The binder covers a mainly helical face of the dinitrogenase iron-molybdenum cofactor biosynthesis protein from Syntrophomonadaceae. Lysines and arginines on this face surround a patch of valine, leucine and alanine side chains, and the adjoining loops offer backbone groups and an aspartate.

Target sequence: MKVAMSVEQDSDNARVDERFGRCRYFAVVDTDTKSVTFVANDASESSGAGVKAARALLKQGIDAVIVGNIGPKAFEVLARAGIPVYGGLTGTIQESLELFIQGKLGKMDMPNN

The starting design is a 63-residue minibinder: DEEEEAAMIFYDAFYIFRTIYKATRDPEAAERLYRIMYREMRPFAEAYGFEEELDALFRRLRR

Predicted structure:
């Protein structure tokens, strides 16, 4: 499955970024192969950044998103698309991925920003 | 914002179709619904620039 996370840079060792719509990059991780693809968040400083970020991720064919903070409209886009959103993004890509695989991150029923 | 409003409409429409699709148990009926849903959403996607999302969403829905 493909899992997206907001990150500070386009490196496998990147720290995660708590800001869903304002991060510089997203990491899209294939949990089967462990490969990581980075997507620049070109709209990070524009109006409607959260919705634009969610749309960009949906184009990647993601299966889930791990967030720190996500606003109501971005959350709604992902929820309407049938994409579960998990809270508790922390540390590095690998640290958050491990928590997700272990089932230790909570699925969100509402936005937190 | 017109892009934001169009996006909410697009994703609400997709949500409705997804719900019906997932509730359809007959494989042949589900396939007919899938094709109809794609056809009916395509003009809106083309008019408002949601083609890539439409294709990605429908590809995922079939998995």

All structures are computed, and every statement about binding is a prediction drawn from a modeled interface rather than a measurement. The binder's first helix lies along target Val51, Leu58, Val77 and Ala81, while its third helix and tail run from target Arg55 and Lys59 to Asp63. Each trial mutates the incumbent, the best design up to that point, and is compared with it.

## Trial 1: Positions 12 and 50

Asp12Tyr and Phe50Trp are made together. In the starting design, binder Asp12 forms a salt bridge with target Arg80 but lies near the like charge of Glu76, and binder Phe50 rests against target Arg55.

Predicted affinity decreases sharply, and both mutations are discarded. The model cannot place the variant reliably. Two larger aromatic side chains may crowd the interface, but the loss cannot be assigned to either alone.

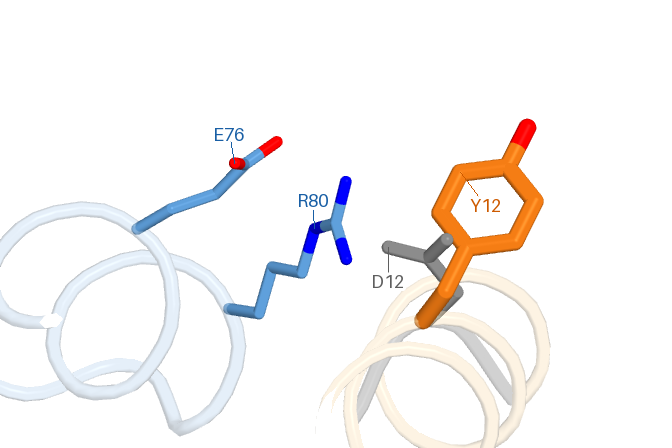
Asp12Tyr is shown beside target Glu76 and Arg80, with the old side chain in gray, the new one in orange and target residues in blue. Each close-up shows one of several predicted models, with close polar atoms joined by dashes; the text goes by what most predictions agree on, which may be fewer bonds.

## Trial 2: Position 50

Phe50Met replaces the binder ring that lies against target Arg55 with a flexible, nonpolar chain.

The ranking is essentially unchanged, so the starting design remains the incumbent. Methionine also contacts Arg55, although the backbone of binder Gly49 loses its hydrogen bond to that arginine. An aromatic ring appears unnecessary here.

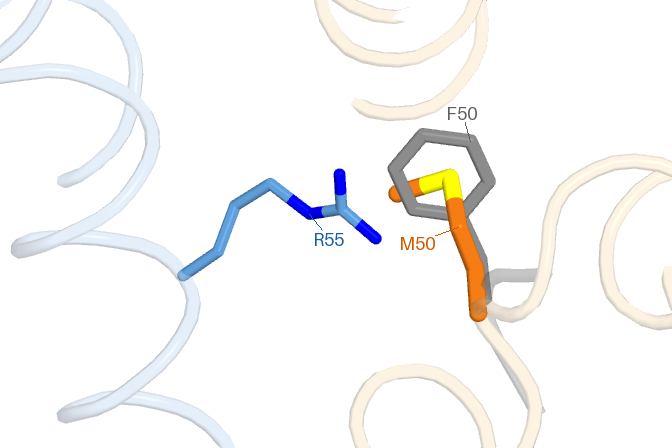
Phe50Met is shown with target Arg55.

## Trial 3: Position 63

Arg63Gly removes the side chain of the binder's last residue, which forms a salt bridge with the target's Asp63.

The calculation disfavors this variant, and the arginine stays. Glycine makes no lasting contact with the target. The lost charge pair is the likely cause, suggesting that even a terminal residue can help hold the interface.

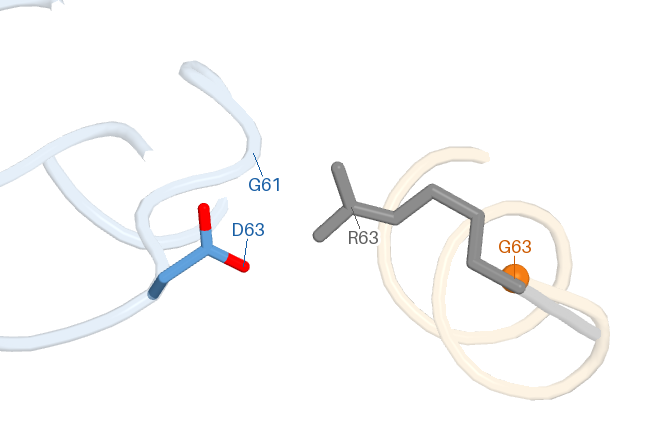
Arg63Gly is shown with target Gly61 and Asp63.

## Trial 4: Position 53

Glu53Gln turns an acid in the third helix into an amide of similar size. The glutamate lies against target Arg55 and Lys59 and forms a salt bridge with the arginine.

The variant ranks far lower and is dropped. No dependable binding pose emerges. Because the side chain's shape barely changes, the result points to a need for negative charge between these basic target residues.

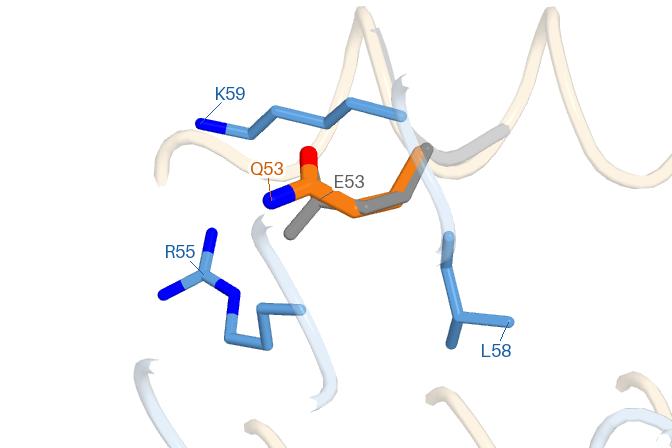
Glu53Gln is shown with target Arg55, Leu58 and Lys59, the variant overlaid on the earlier design's pose.

## Trial 5: Positions 11 and 12

Tyr11Phe removes a hydroxyl from the binder ring seated among target Arg55, Leu58, Val77 and Arg80. Alongside it, Asp12Ala removes the acid that pairs with target Arg80 and sits close to Glu76.

Predicted affinity increases, and the double mutant becomes the incumbent. Phe11 keeps the tyrosine's neighbors, Ala12 only grazes Arg80, and binder Ala56 loses contact with target Lys59. Phenylalanine may better suit a site lined by nonpolar carbon atoms, and relief of repulsion from Glu76 may outweigh the lost salt bridge. The trial does not separate these effects.

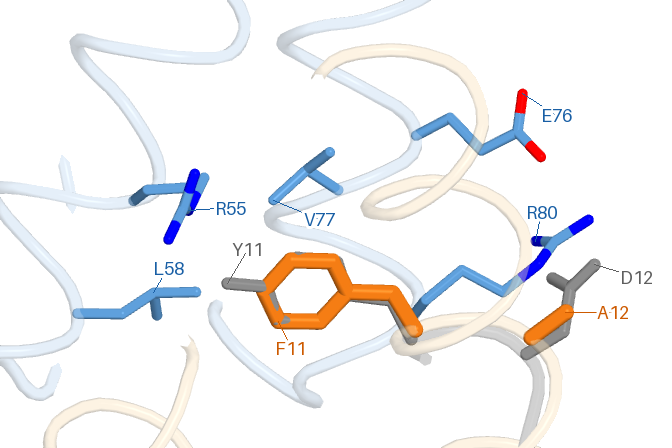
Tyr11Phe and Asp12Ala are shown with target Arg55, Leu58, Glu76, Val77 and Arg80.

## Trial 6: Position 4

Glu4Gln neutralizes a residue near the start of the first helix. The glutamate touches target Val51 and Lys73 and forms a salt bridge with the lysine.

This mutation is strongly disfavored by the calculation and is not kept. The variant's placement on the target is uncertain. Losing the pairing with Lys73 may contribute, but there are no reliable contacts to establish the cause.

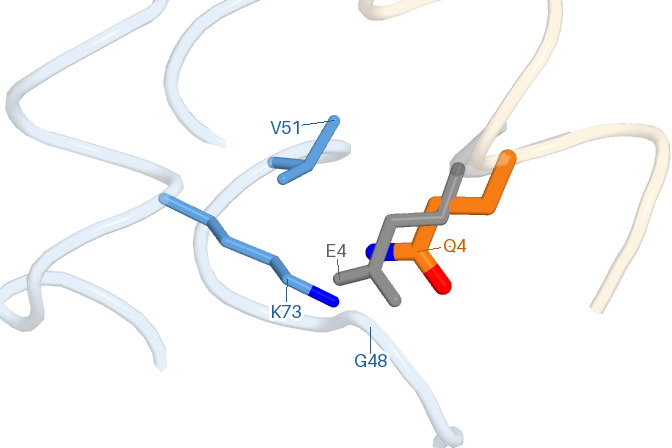
Glu4Gln is shown with target Gly48, Val51 and Lys73, the variant overlaid on the earlier design's pose.

## Trial 7: Position 11

Phe11Leu puts a smaller aliphatic side chain in place of the ring that contacts target Arg55, Leu58, Val77 and Arg80.

Predicted affinity holds about steady, and the incumbent keeps Phe11. Leucine reaches only Val77 and Arg80. Among other shifts, binder Ala7 now meets target Arg55 and binder Ala56 regains Lys59, while binder Gly49 loses its hydrogen bond to Arg55. Small adjustments across the interface may make up for the missing ring.

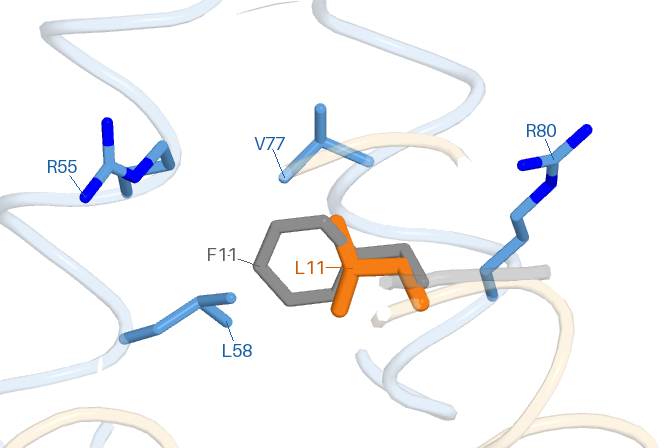
Phe11Leu is shown with target Arg55, Leu58, Val77 and Arg80.

## Trial 8: Position 4

Glu4Ala cuts back to a methyl group the side chain that touches target Val51 and pairs with Lys73.

A large decrease in predicted affinity follows, and the incumbent stands. Alanine holds no persistent contact with the target. Giving up both the packing and the salt bridge, with nothing in their place, probably loosens this end of the helix.

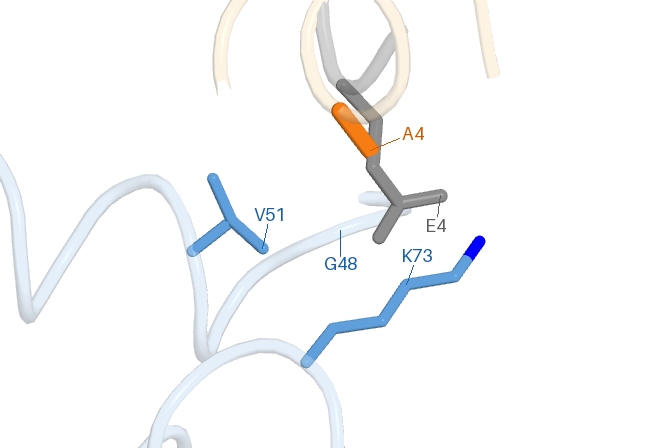
Glu4Ala is shown with target Gly48, Val51 and Lys73.

## Trial 9: Position 4

Glu4Val exchanges the same glutamate, with its contacts to target Val51 and Lys73, for a branched nonpolar residue.

The variant ranks about level with the incumbent and is not adopted. Valine keeps the contact with Val51 but not Lys73, and binder Asp1 gains a salt bridge with target Lys52. A charge at position 4 is thus dispensable in the model, perhaps because nonpolar packing and the new pairing compensate. The contacts do not explain why glutamine fails to do likewise.

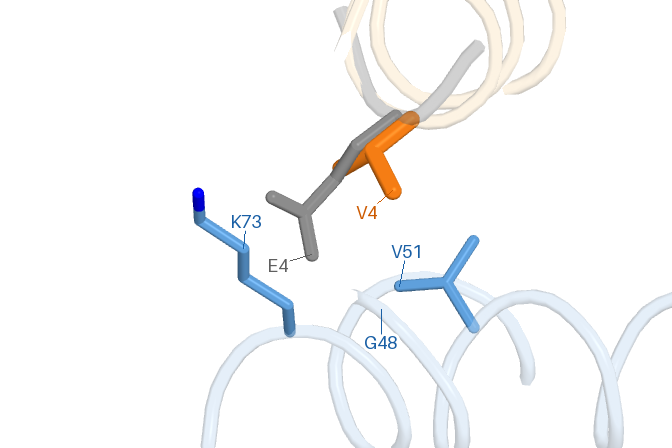
Glu4Val is shown with target Gly48, Val51 and Lys73.

## Trial 10: Position 63

Arg63Tyr places an aromatic residue at the binder's terminus, where arginine pairs with target Asp63.

Predicted affinity decreases greatly, and the mutation is rejected. Tyrosine finds no stable partner on the target, and a new contact between binder Met8 and target Lys73 does not offset the loss. Together with the glycine result, this suggests that the position contributes through charge rather than bulk.

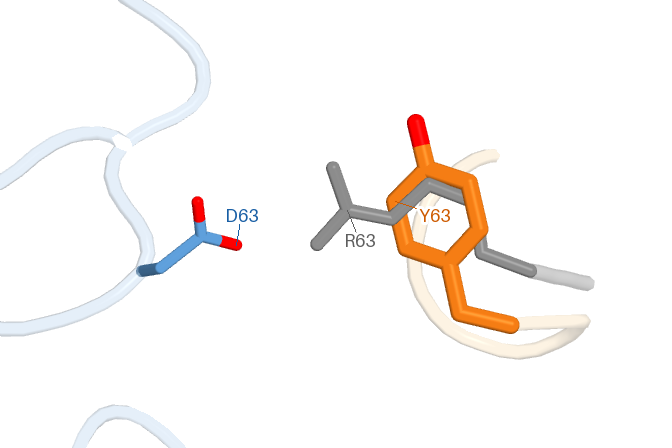
Arg63Tyr is shown with target Asp63.

## Trial 11: Positions 52 and 63

Glu52Tyr is combined with Arg63Tyr. Binder Glu52 lies against target Lys59 and forms a salt bridge with it, while binder Arg63 pairs with target Asp63.

The combination ranks far lower, leaving the incumbent in place. The model settles on no trustworthy pose. Both charge pairs are removed, but Arg63Tyr is already strongly disfavored alone, so the effect of Glu52Tyr remains unresolved.

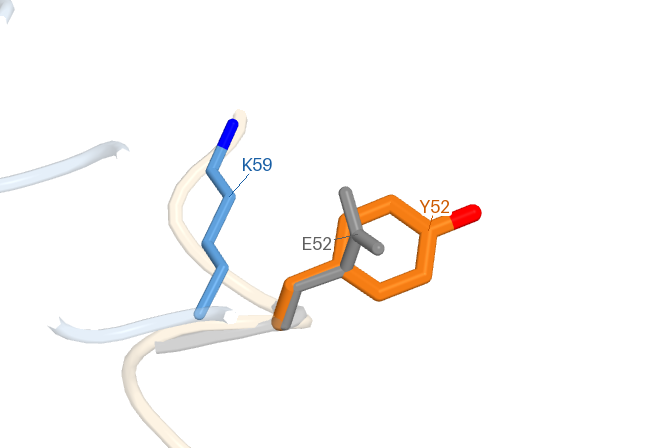
Glu52Tyr is shown with target Lys59, the variant overlaid on the earlier design's pose.

## Trial 12: Position 14

Phe14Tyr adds a hydroxyl to the binder ring that rests on target Ala81.

The calculation shows no clear preference, and Phe14 is retained. Tyrosine keeps the Ala81 contact, while binder Glu4 stops packing against target Lys73. The hydroxyl gains no partner on the target, so the ring probably does the same work in both designs.

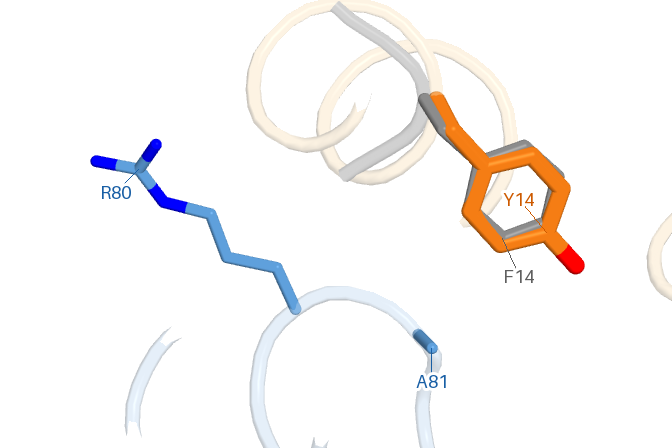
Phe14Tyr is shown with target Arg80 and Ala81.

## Trial 13: Position 15

Tyr15Asp replaces a first-helix ring that leans on target Arg80 with a short acid.

The mutation is favored by the calculation and enters the incumbent. Asp15 still touches Arg80 and now forms a salt bridge with it. Elsewhere, binder Met8 gains contact with target Lys73, and binder Arg60 hydrogen-bonds to the backbone of target Ile62 in place of Gly82. The gain likely comes from giving Arg80 a charged partner again. Unlike the original Asp12, this acid makes no close approach to target Glu76.

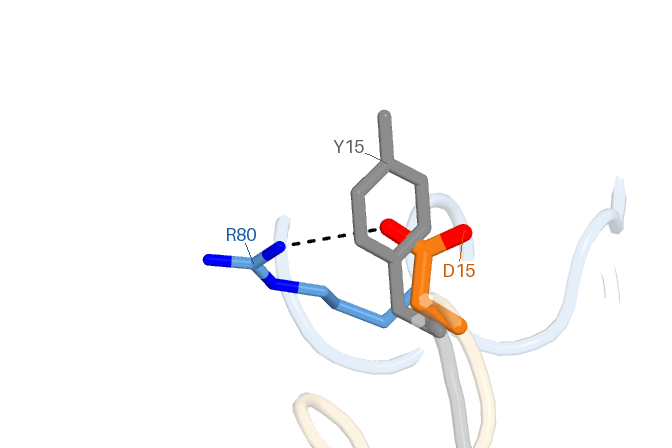
Tyr15Asp is shown with target Arg80.

## Trial 14: Position 50

Phe50Leu substitutes a branched aliphatic side chain for the ring against target Arg55.

The variant ranks higher and is carried forward as the incumbent. Leucine contacts the same arginine and nothing else shifts, so the contacts do not explain the gain. Its compact shape may fit there better than either a ring or the more flexible methionine.

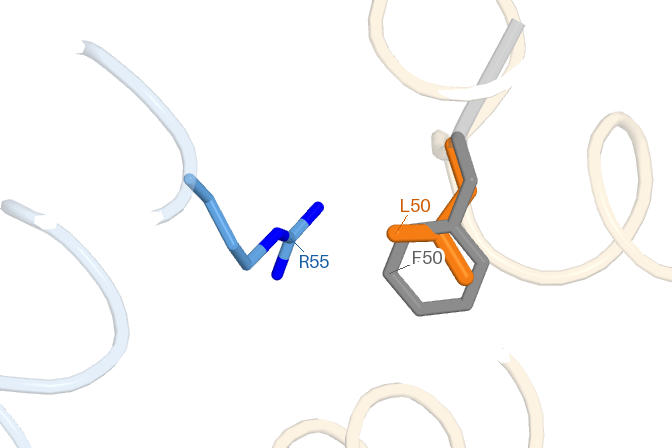
Phe50Leu is shown with target Arg55.

## Trial 15: Position 60

Arg60His shortens a third-helix residue with several roles. The arginine hydrogen-bonds to the backbone of target Ile62, forms a salt bridge with Asp63 and lies against Ile83.

Predicted affinity decreases steeply, so Arg60 stays. The variant cannot be positioned with confidence. Histidine is shorter and mostly uncharged at neutral pH, and it probably cannot serve both the aspartate and the backbone as arginine does.

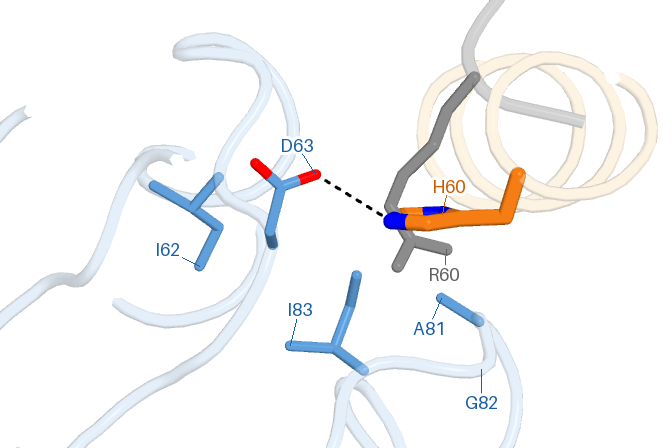
Arg60His is shown with target Ile62, Asp63, Ala81, Gly82 and Ile83.

## Trial 16: Position 53

Glu53Asp shortens the acid that lies against target Arg55 and Lys59 and pairs with the arginine.

There is little change in predicted affinity, and the incumbent keeps Glu53. Aspartate gives up the packing but forms salt bridges with both basic residues. Other contacts are traded: binder Arg18 and Arg60 gain hydrogen bonds to the target backbone, while Arg60 loses target Asp63 and binder Phe14 loses Ala81. Set beside the glutamine result, this suggests that charge matters more than length at position 53.

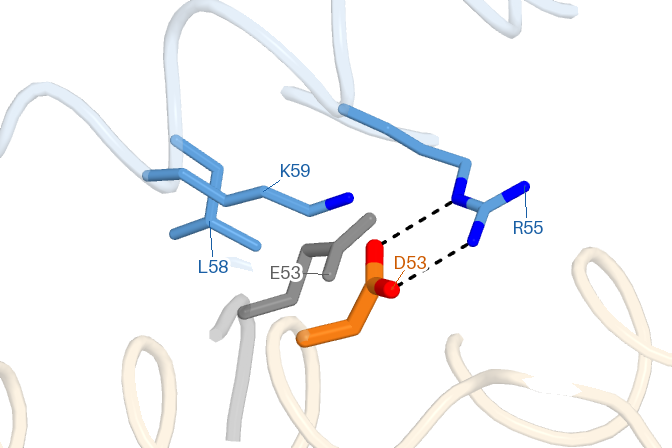
Glu53Asp is shown with target Arg55, Leu58 and Lys59.

## Trial 17: Positions 59 and 60

Arg59Asp accompanies Arg60His. Binder Arg59 has no regular contact with the target, whereas Arg60 engages target Asp63, Ile83 and the backbone of Ile62.

The pair is disfavored by the calculation and is not retained. Asp59 also stays clear of the target. His60 touches Ile83 and hydrogen-bonds to Asp63, but the salt bridge and the backbone bond are gone, which likely accounts for the loss. The penalty is milder than for Arg60His alone, so Arg59Asp seems to help indirectly in this setting, perhaps by making the binder more negative opposite a basic surface.

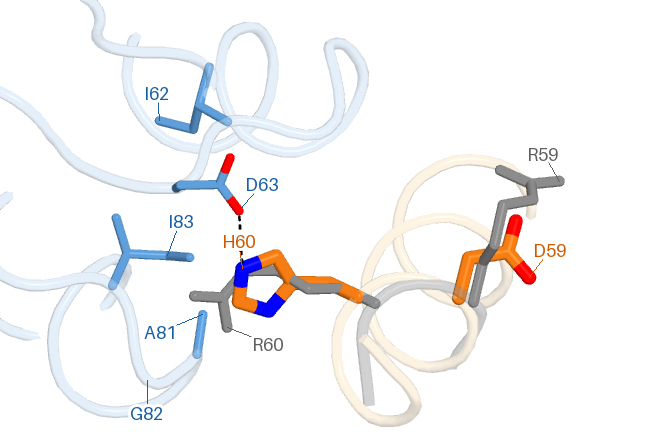
Arg60His and Arg59Asp are shown with target Ile62, Asp63, Ala81, Gly82 and Ile83.

## The resulting design

The best design overall is the incumbent from trial 14, carrying Tyr11Phe, Asp12Ala, Tyr15Asp and Phe50Leu. It ranks far higher than the starting design, and its interface is predicted with confidence.

Its sequence is: DEEEEAAMIFFAAFDIFRTIYKATRDPEAAERLYRIMYREMRPFAEAYGLEEELDALFRRLRR

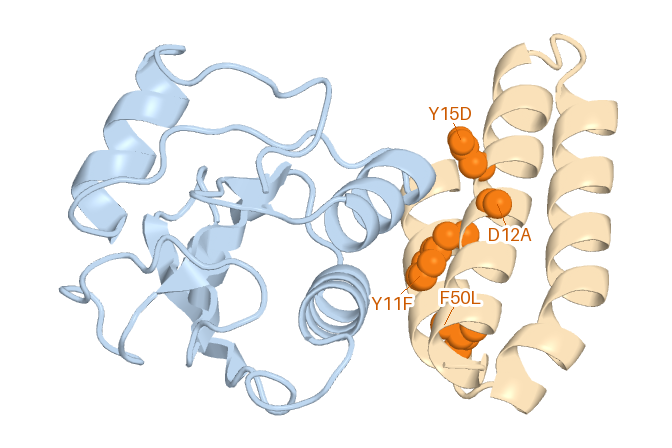
The whole final complex is shown with the target in pale blue, the binder in pale orange and the side chains that differ from the start as orange spheres.

## What the target asks of a binder

The predictions favor a nonpolar center bordered by matched charges. Binder Met8, Phe11, Phe14 and Leu57 cover target Val51, Leu58, Val77 and Ala81, although positions 8 and 57 are untested. Position 11 accepts phenylalanine or leucine, and position 14 phenylalanine or tyrosine. Against target Arg55, leucine is preferred at position 50.

The target's basic residues call for acids: glutamate or aspartate at binder position 53 for Arg55 and Lys59, and aspartate at position 15 for Arg80. Binder Glu3 and Glu52 also pair with Arg55 and Lys59, respectively, though neither is tested alone. Position 4 does best with glutamate, which reaches target Lys73, or valine, which rests on Val51. At the other end, target Asp63 and its neighboring backbone favor arginines at binder positions 60 and 63.

The calculations argue against neutralizing position 53, placing glutamine or alanine at position 4, and replacing either arginine that faces Asp63. More tentatively, since the evidence comes from paired mutations, they also argue against an acid at position 12 beside target Glu76 and against larger aromatics at positions 12 and 50 together.